# Mutations across a nanobody interface with a DUF448 domain-containing protein

The surface covered by the nanobody is a strongly basic patch on a DUF448 domain-containing protein from the Terrabacteria group. Arginines and lysines dominate it, but they are interrupted by a few greasy side chains and by stretches of exposed backbone. A binder therefore has to meet positive charge, fill small hydrophobic spots and pair with polar backbone groups at once. All structures and binding effects described here were inferred by computation; none was observed in an experiment.

Target sequence: MDEQKIIRKCTACSKELSRDKLIKITVNNQKEVEIMPDSKFFGRSAYICKDIDCIEKAFKKGRIFKILKIKQDETLKEKIRAVLEN

Starting nanobody sequence: QVQLQESGGGVVGPGGSLRLACAFSGRYGRIIKRAWFRQTPGEERDFVAAIENDDGSTSYGDFVEGRFTITRDNAKNTVNLQMNFLKPEDTADYYCAAELDEGPNYDSVYWGQGTQVTVSS

The two are predicted to dock like this:
Amino acid sequence: MDEQKIIRKCTACSKELSRDKLIKITVNNQKEVEIMPDSKFFGRSAYICKDIDCIEKAFKKGRIFKILKIKQDETLKEKIRAVLEN
Amino acid sequence: QVQLQESGGGVVGPGGSLRLACAFSGRYGRIIKRAWFRQTPGEERDFVAAIENDDGSTSYGDFVEGRFTITRDNAKNTVNLQMNFLKPEDTADYYCAAELDEGPNYDSVYWGQGTQVTVSS
Repeated sequence: MDEQKIIRKCTACSKELSRDKLIKITVNNQKEVEIMPDSKFFGRSAYICKDIDCIEKAFKKGRIFKILKIKQDETLKEKIRAVLEN
Repeated sequence: QVQLQESGGGVVGPGGSLRLACAFSGRYGRIIKRAWFRQTPGEERDFVAAIENDDGSTSYGDFVEGRFTITRDNAKNTVNLQMNFLKPEDTADYYCAAELDEGPNYDSVYWGQGTQVTVSS
């Protein structure tokens, strides 16, 4: 079947890419956060390029927390950076 | 904005069957995936089943153990949950949910209001 690609903006640089090329961060209705979640984890999602500069920028002014509607969490950046190291 | 309405809940004896439906209405973008969750009072919503819109692939919560089947009906614009071999533990409010593609900035998730399933001896 011909599947239309889903396009998302990076939170940091606003570049539009297929969502499969981006890091997905999802928050559920319990305010739990998962990075690159499986299909069982439903919630509001934001996207960041797989690039250390974009990760740093997304956290610099707290844009990621505003988009996800969650409180500031100092550990989240390092969890996302770990995705690049794998 | 999309509205999700569940139906088909009710009371059934152990070992019985029910079929839930969730109808989509209103203005909405492309559907990415649809799902069913369930919740008992004081607990978190528990994943039951999902179906991906792009390839139709399905996934189920571990407790389902092959007893439930999620399907979609394109003609009626619904997602359904066939529940067989029901147990008292399946008693819960069942919610449908959908992830929609409503623009590039974030994913949107919408929930129905729920339908009660009660399995009593």

Residues are numbered sequentially along each chain shown, not by an antibody scheme.

In the starting model, the third complementarity-determining region (CDR3) of the nanobody supplied most of the acidic contacts. Its Asp107 formed salt bridges with Arg8, Arg19 and Lys24 of the target, Glu99 reached Arg19 and Lys24, and Asp101 reached Arg8. Nanobody residues Lys33, Ala35, Phe37, Ala97 and Val109 gathered around target Phe42, the main hydrophobic feature. CDR1 also touched the target's N-terminal segment, where Ile32 packed against Ile6. Each mutant below was compared with the current lead, which at the outset was this starting design.

## I32L

Against the target, the I32L mutant was predicted to be about as good a binder as the current lead, which was kept. Residue 32 lies in CDR1. The original isoleucine packed against target Ile6 and Arg19; the leucine kept only the contact with Ile6, while Trp111 of the nanobody gained one with target Asn29. Isoleucine and leucine are similar in size and greasiness, which probably explains why the exchange mattered so little.

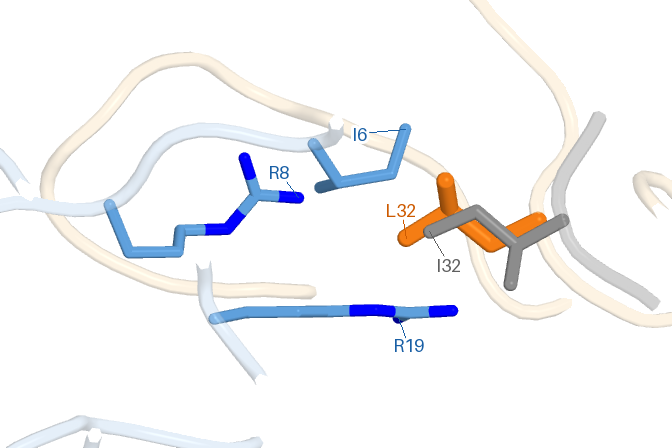
Close-up of I32L with target residues Ile6, Arg8 and Arg19; the old side chain is gray, the new one orange and the target's residues blue. These views use one predicted model apiece and draw its polar contacts as dashes; the discussion ignores those that don't recur across predictions.

## D55S

With D55S made in the binder, predicted binding to the target stayed about where it was, and the lead did not change. Asp55 sits in CDR2 and had no steady contact with the target. The serine packed against target Glu3, yet this new contact brought no clear benefit. The mutation also removed a negative charge, but since that charge had no settled partner, little was probably lost with it.

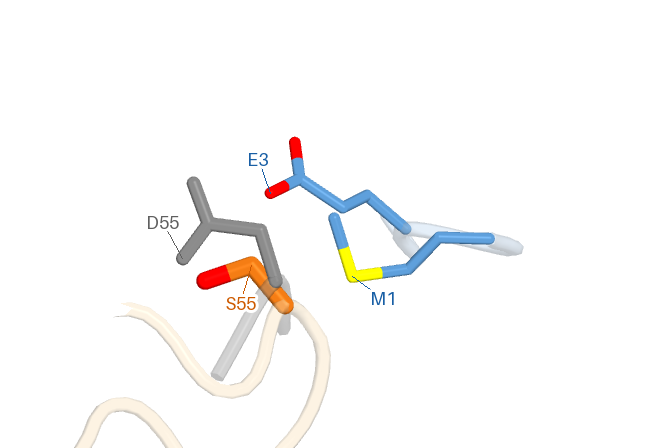
Close-up of D55S with target residues Met1 and Glu3.

## D101I

The D101I mutation pushed predicted binding sharply upward, and the mutant became the current lead. In CDR3, Asp101 had formed a salt bridge with target Arg8. The isoleucine gave up that charge pairing and packed against the same arginine instead. An arginine side chain has a long hydrocarbon portion as well as its charge, so a greasy partner can plausibly suit it, and Asp107 still supplied a negative charge to Arg8.

The surroundings shifted too. Nanobody Arg30 and Lys33 gained hydrogen bonds to the target backbone at Lys5 and Phe41, Ala50 packed on Phe42, and the like-charge approach between nanobody Glu44 and target Glu32 disappeared. Against this, Glu99 lost its salt bridge with Arg19, and Pro104 its backbone pairing with Lys9. The contacts do not show which of these changes accounted for so large a predicted gain.

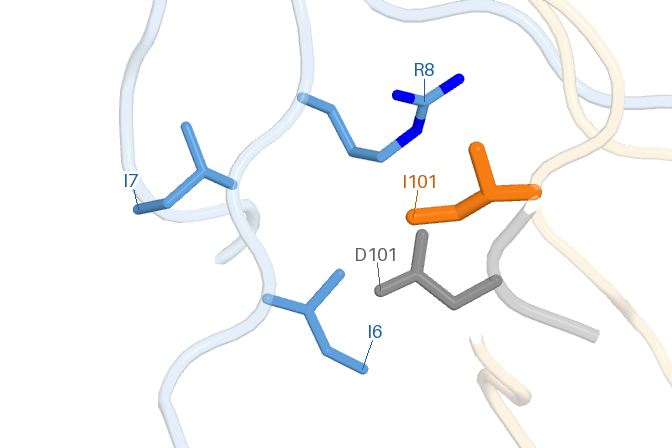
Close-up of D101I with target residues Ile6, Ile7 and Arg8.

## S59A

With S59A in place, the interaction was predicted to be essentially undisturbed, so the D101I design remained the lead. Ser59, in CDR2, had made a hydrogen bond to target Ser39. Alanine cannot make a side-chain hydrogen bond and was left only near that serine. Elsewhere, Lys33 gained a hydrogen bond to the backbone of target Asp38, and Ala50 packed on Ser39. These gains may have offset the loss; in any case, the Ser59 hydrogen bond did not appear essential.

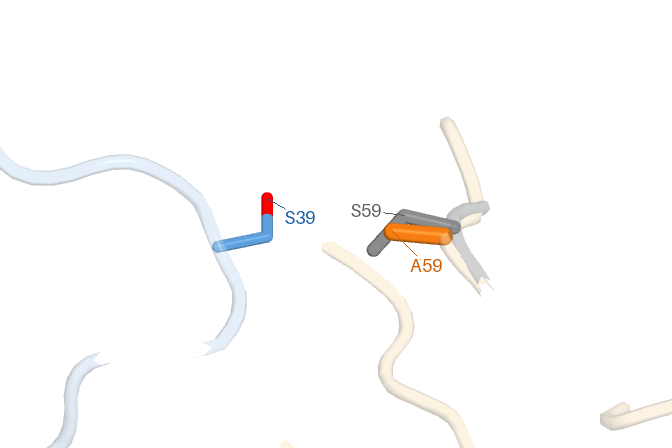
Close-up of S59A with target residue Ser39.

## N53L

Against the target, the N53L mutant was predicted to be a worse binder than the current lead, and it was not carried forward. Asn53 belongs to CDR2 and lay close to target Asp2 and Glu3 without a firm contact. Leucine did find a hydrophobic partner, packing on target Ile6. In the same model, however, Ala50 no longer packed on Phe42, and Glu99 lost its hydrogen bond to the backbone of Gly43. The likely lesson is that one greasy contact at the edge did not pay for losing a polar side chain and disturbing contacts elsewhere.

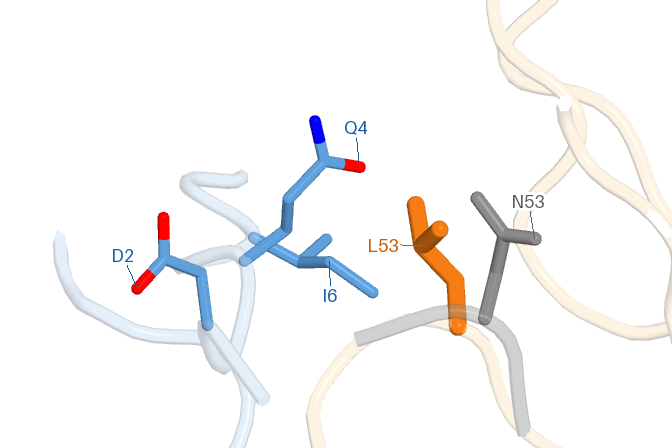
Close-up of N53L with target residues Asp2, Gln4 and Ile6.

## D107G

With D107G made in the binder, predicted binding to the target went down by a wide margin, and the mutant was dropped. In the lead, CDR3 residue Asp107 formed a salt bridge with target Arg8, a hydrogen bond to Tyr47 and packing contacts with Ser45 and Tyr47, along with a backbone pairing with Ser45. Glycine has no side chain to do this work, and only the backbone pairing survived.

Nanobody Asp54 picked up a salt bridge with Arg8, and Glu99 a hydrogen bond to Ser45, but these did not make up the difference. Packing by Ile32 on Ile6, and by Ala50 and Glu99 on Phe42, was also lost. The drop is most simply read as the cost of removing an acidic side chain from a basic, polar pocket.

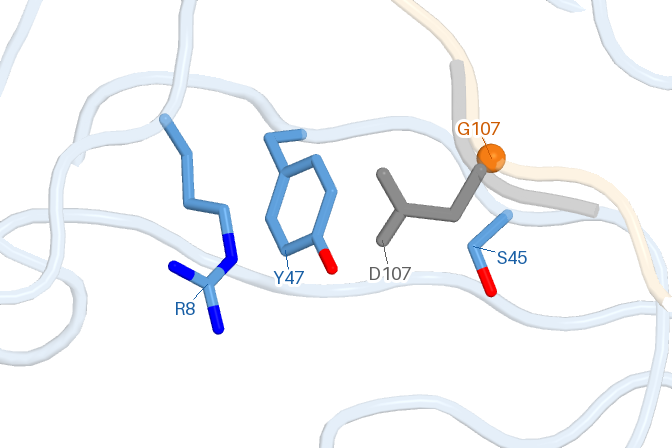
Close-up of D107G with target residues Arg8, Ser45 and Tyr47.

## N105Y

The N105Y mutation pushed predicted binding upward, and the mutant replaced D101I alone as the current lead, now carrying D101I/N105Y. Asn105, near the middle of CDR3, had several target residues close by but no firm contact with any of them. Tyrosine packed on target Lys9, Cys10, Thr11, Ser14 and Ile67, and made a hydrogen bond to Ser14. A large aromatic ring with a polar hydroxyl group probably suits this mixed surface, offering both area and a hydrogen-bonding group where the smaller asparagine offered little.

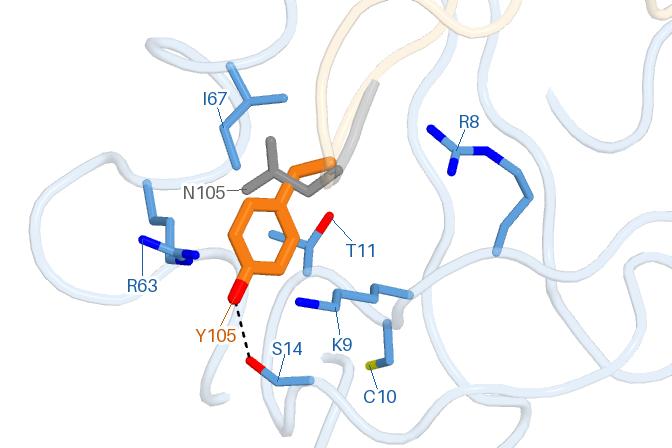
Close-up of N105Y with target residues Arg8, Lys9, Cys10, Thr11, Ser14, Arg63 and Ile67.

## G103S

With G103S, the interaction was predicted to be largely undisturbed, and the lead stayed as it was. Residue 103 is in CDR3 and touched the target through its backbone, with a hydrogen bond to Arg8 that the serine preserved. The neighboring Pro104 gained backbone hydrogen bonds to Arg8 and Lys9 and packed on Lys9, while Asp54 lost its packing on Ile6 and Tyr105 its packing on Ile67. Because the contact at position 103 came from the backbone, a small change of side chain would be expected to matter little.

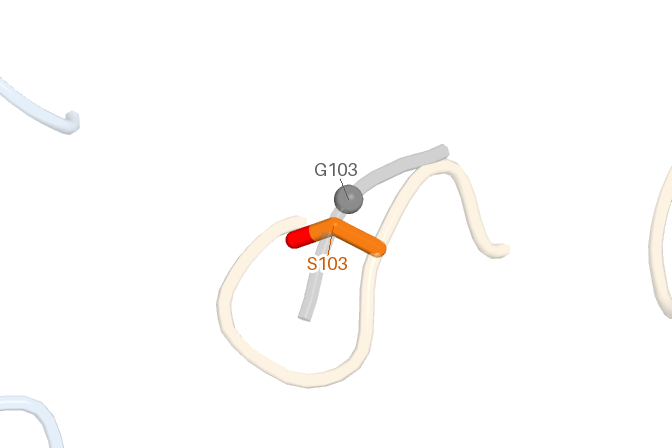
Close-up of G103S, with no target residue close enough to be drawn.

## K33L

Against the target, the K33L mutant was predicted to be a worse binder than the current lead, and the mutation was rejected. Lys33, in CDR1, packed on target Phe42 and made hydrogen bonds to the backbone of Ser39 and Phe41, despite lying near the like-charged Lys24. Leucine packed on Ser39 and Phe42 but could not replace the hydrogen bonds. Removing the nearby positive charge might have been expected to help; the predicted loss suggests that the polar contacts with the backbone mattered more.

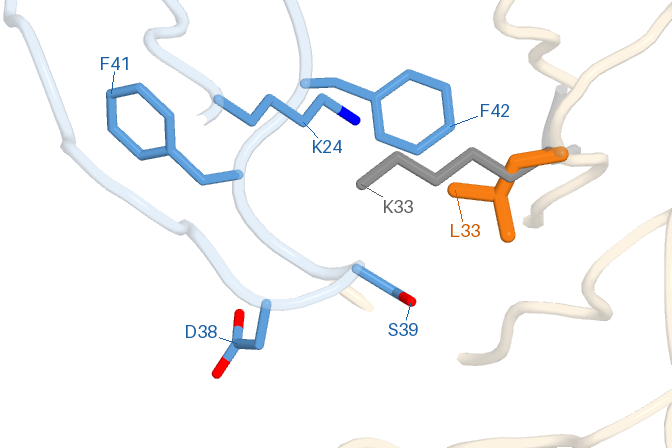
Close-up of K33L with target residues Lys24, Asp38, Ser39, Phe41 and Phe42.

## A50I

With A50I made in the binder, predicted binding to the target went down, and the lead was retained. Ala50, in CDR2, packed on target Phe42. The larger isoleucine kept that contact and added Ser39, so the local picture alone looked favorable. Elsewhere, though, Lys33 lost its hydrogen bond to the backbone of Phe41, Glu52 its salt bridge with Arg19, and Asp54 its packing on Ile6. A plausible reading is that the extra bulk unsettled neighboring contacts worth more than the one it gained.

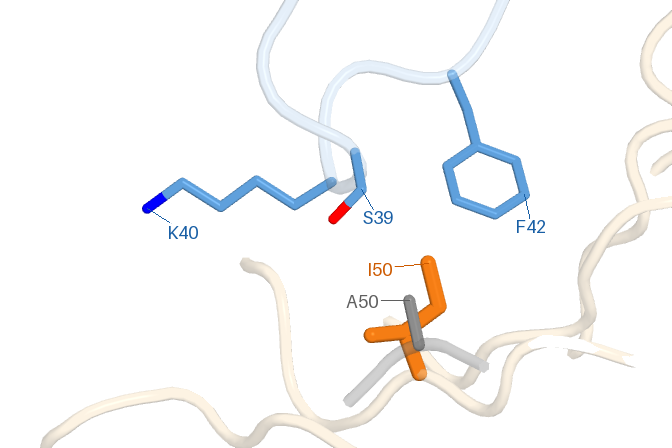
Close-up of A50I with target residues Ser39, Lys40 and Phe42.

## A35P

The A35P mutation pushed predicted binding downward, and the mutant was set aside. Ala35 lies in CDR1 and packed on target Phe42, as did the proline that replaced it. The differences appeared elsewhere: Lys33 lost its hydrogen bond to the backbone of Phe41, and Glu99 its hydrogen bond to the backbone of Gly43, although Tyr106 and Trp111 gained packing on Ile67 and Phe42. Proline restricts the backbone more than alanine does, which may have disturbed these neighbors.

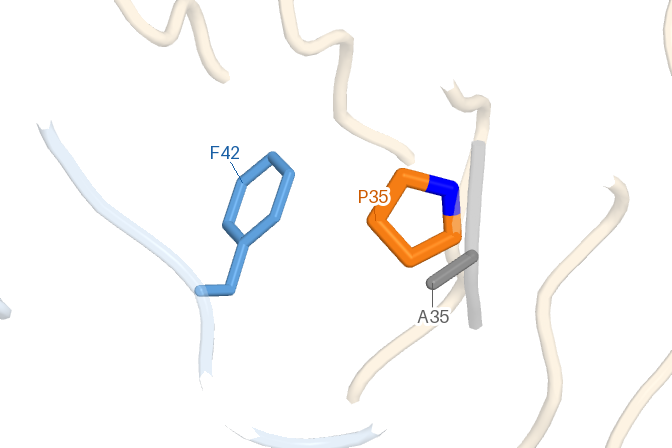
Close-up of A35P with target residue Phe42.

## V109T

With V109T, the interaction was predicted to be reinforced, and the mutant became the current lead, now carrying D101I/N105Y/V109T. Val109, toward the end of CDR3, packed on target Phe42 and Gly43. Threonine kept both contacts and added a backbone pairing with Gly43, as well as a side-chain hydrogen bond to the same residue's backbone. Glu99 exchanged its hydrogen bond to the Gly43 backbone for one to Ser45, and Tyr105 packed on Arg63. Threonine is close to valine in size but carries a hydroxyl group, so it probably added a polar contact without giving up the packing.

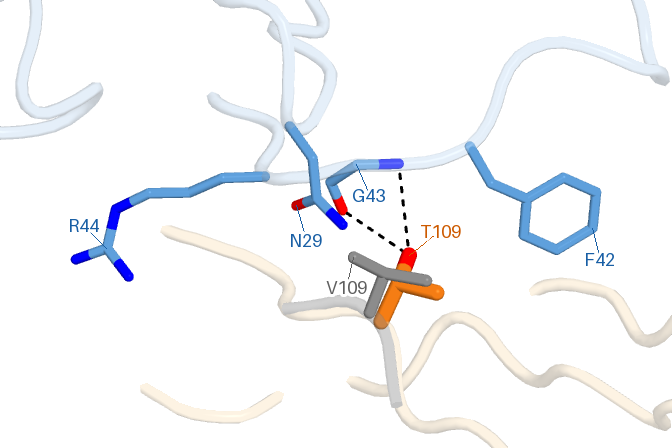
Close-up of V109T with target residues Asn29, Phe42, Gly43 and Arg44.

## D55S in the D101I/N105Y/V109T background

Against the target, this second D55S mutant was again predicted to be about as good a binder as the current lead, which did not change. In this background, neither the aspartate nor the serine at CDR2 position 55 held a steady contact with the target. The result agreed with the earlier test and suggests that the position lies outside the working part of the interface.

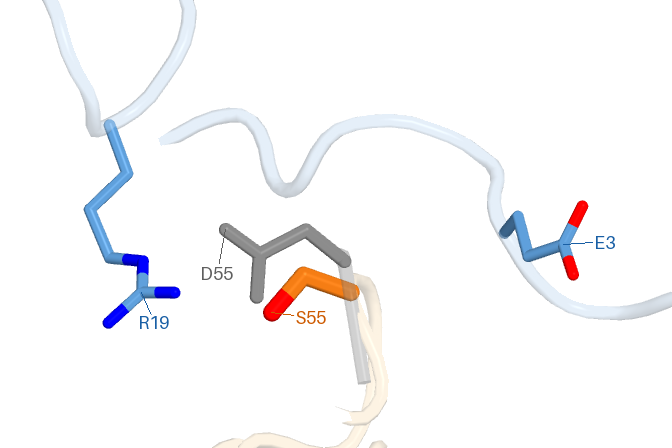
Close-up of D55S with target residues Glu3 and Arg19.

## I32D

With I32D made in the binder, predicted binding to the target went down, and the mutation was not kept. In CDR1, Ile32 packed on target Ile6. Aspartate abandoned that contact for a salt bridge with Arg19, a seemingly attractive trade on a basic surface. Yet Glu52 lost its own salt bridge with Arg19, and Arg30 and Lys33 lost hydrogen bonds to the backbone of Lys5 and Phe41. The new charge pair thus seems to have largely replaced an existing one, at the expense of a hydrophobic contact.

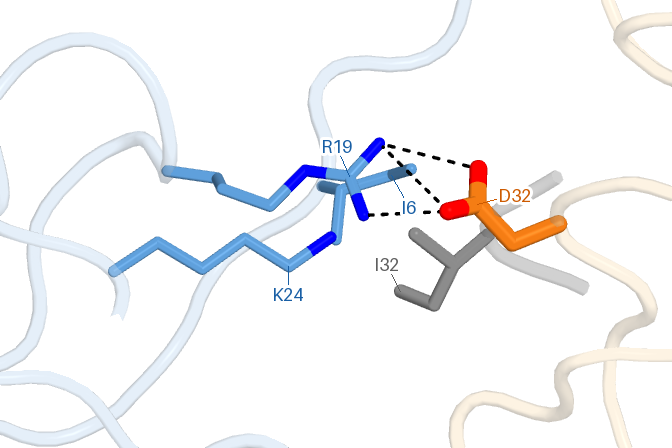
Close-up of I32D with target residues Ile6, Arg19 and Lys24.

## S108T

The S108T mutation moved predicted binding essentially nowhere, and the lead stood. Ser108, in CDR3, sat near target Gly43 and Arg44 without a firm contact, and threonine did the same. The added methyl group found no evident partner, consistent with the flat result.

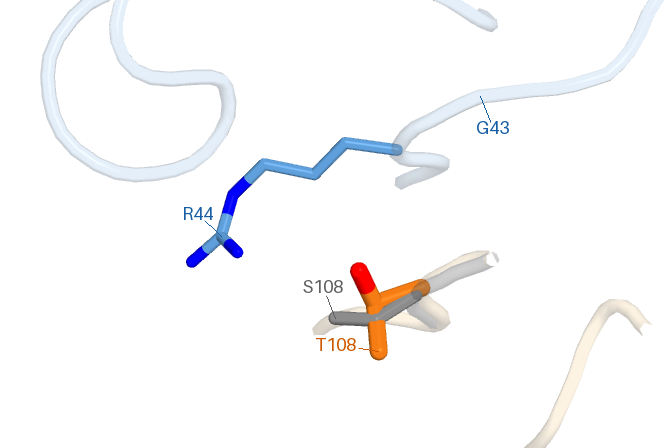
Close-up of S108T with target residues Gly43 and Arg44.

## P104L

With P104L, the interaction was predicted to be about as strong as before, so the lead was unchanged. Pro104, in CDR3, made a backbone hydrogen bond to target Arg8. Leucine lost it and merely lay near Arg8 and Lys9. The contacts do not explain why this loss cost so little, although nanobody Gly103, Tyr106 and Asp107 also engaged Arg8 in the lead.

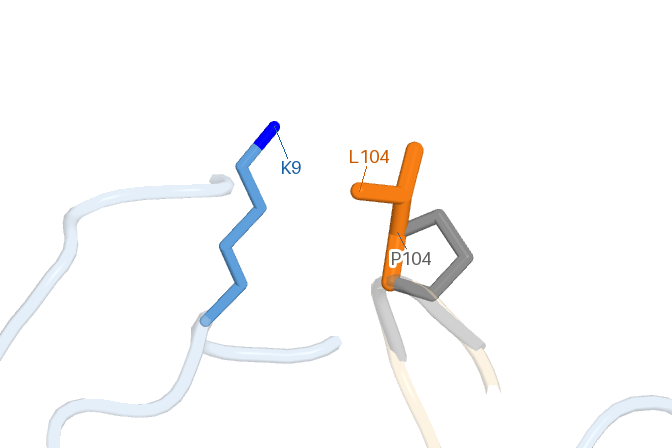
Close-up of P104L with target residue Lys9.

## R34S

Against the target, the R34S mutant was predicted to be about as good a binder as the current lead, which remained in place. Arg34, in CDR1, lay near target Phe42 without packing firmly, and the serine was no more engaged. Lys33 gained a hydrogen bond to the backbone of Asp38, and Ala50 packed on Ser39, with no clear net effect. An arginine with no firm partner was probably dispensable here.

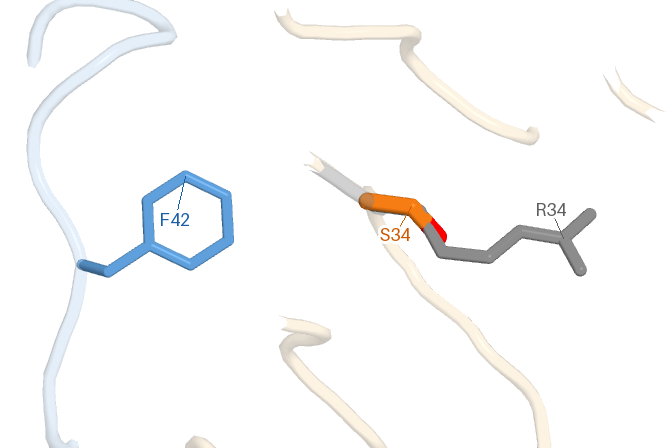
Close-up of R34S with target residue Phe42.

## K33R

With K33R made in the binder, predicted binding to the target stayed about level, and the lead was kept. Arginine at this CDR1 position reproduced the lysine's contacts: hydrogen bonds to the backbone of target Ser39 and Phe41, packing on Phe42 and proximity to Lys24. Ala50 gained packing on Phe42, while Ala97 lost its own there and Tyr105 lost contact with Arg63. Both side chains are long, basic and able to form hydrogen bonds, which fits the near-equal result.

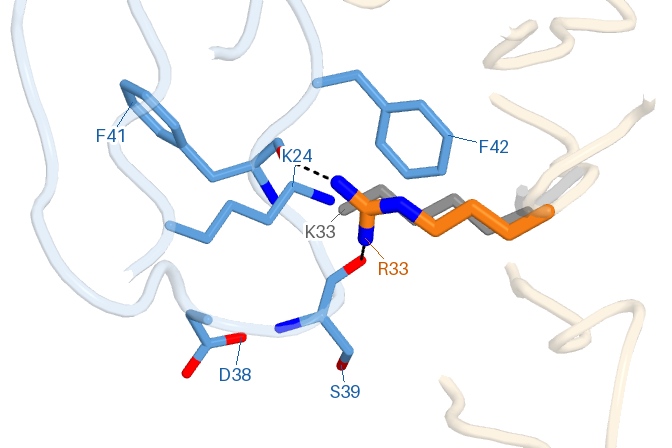
Close-up of K33R with target residues Lys24, Asp38, Ser39, Phe41 and Phe42.

## The best design

The best design overall was the D101I/N105Y/V109T mutant, predicted to bind far better than the starting nanobody.

Final nanobody sequence: QVQLQESGGGVVGPGGSLRLACAFSGRYGRIIKRAWFRQTPGEERDFVAAIENDDGSTSYGDFVEGRFTITRDNAKNTVNLQMNFLKPEDTADYYCAAELIEGPYYDSTYWGQGTQVTVSS

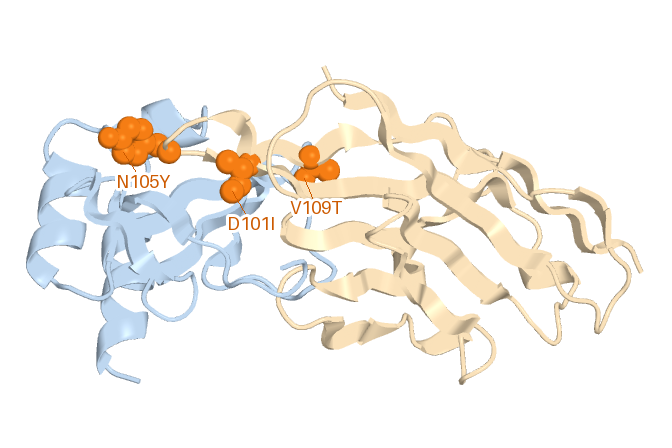
The whole final complex, with the target in pale blue, the binder in pale orange and the side chains that differ from the start shown as orange spheres.

## What this target wants from a binder

The predictions favor a CDR3 that combines acidic, aromatic and small polar side chains. Position 107 calls for an acidic residue: aspartate met Arg8, Ser45 and Tyr47, and glycine was much worse. Position 105 favored a large aromatic with a hydroxyl group, as tyrosine covered a surface that asparagine left almost unused. Position 109 favored threonine over valine, combining packing on Phe42 and Gly43 with hydrogen bonding to the backbone.

Charge was not the best answer everywhere on this basic surface. At position 101, isoleucine packed against Arg8 and was strongly preferred to aspartate, although accompanying shifts leave the exact cause open. At position 32, the predictions favored an aliphatic side chain against Ile6: leucine matched isoleucine, whereas aspartate was worse despite reaching Arg19. Position 33 favored a long basic side chain that could hydrogen-bond to the backbone of Ser39 and Phe41; arginine served as well as lysine, but leucine did not.

Around Phe42, the small alanines at positions 35 and 50 were preferred to the proline and isoleucine tried there. Extra bulk should be added cautiously, since a new local contact can coincide with losses nearby. The leucine at position 53 gave the same warning. By contrast, positions 34, 55, 59, 103, 104 and 108 tolerated the changes tested, making them more promising places to adjust other properties than to seek affinity.

Glu52, Asp54 and Glu99 also faced the target's basic residues in the final model. Keeping them acidic seems sensible, but none was mutated, so their individual importance remains untested.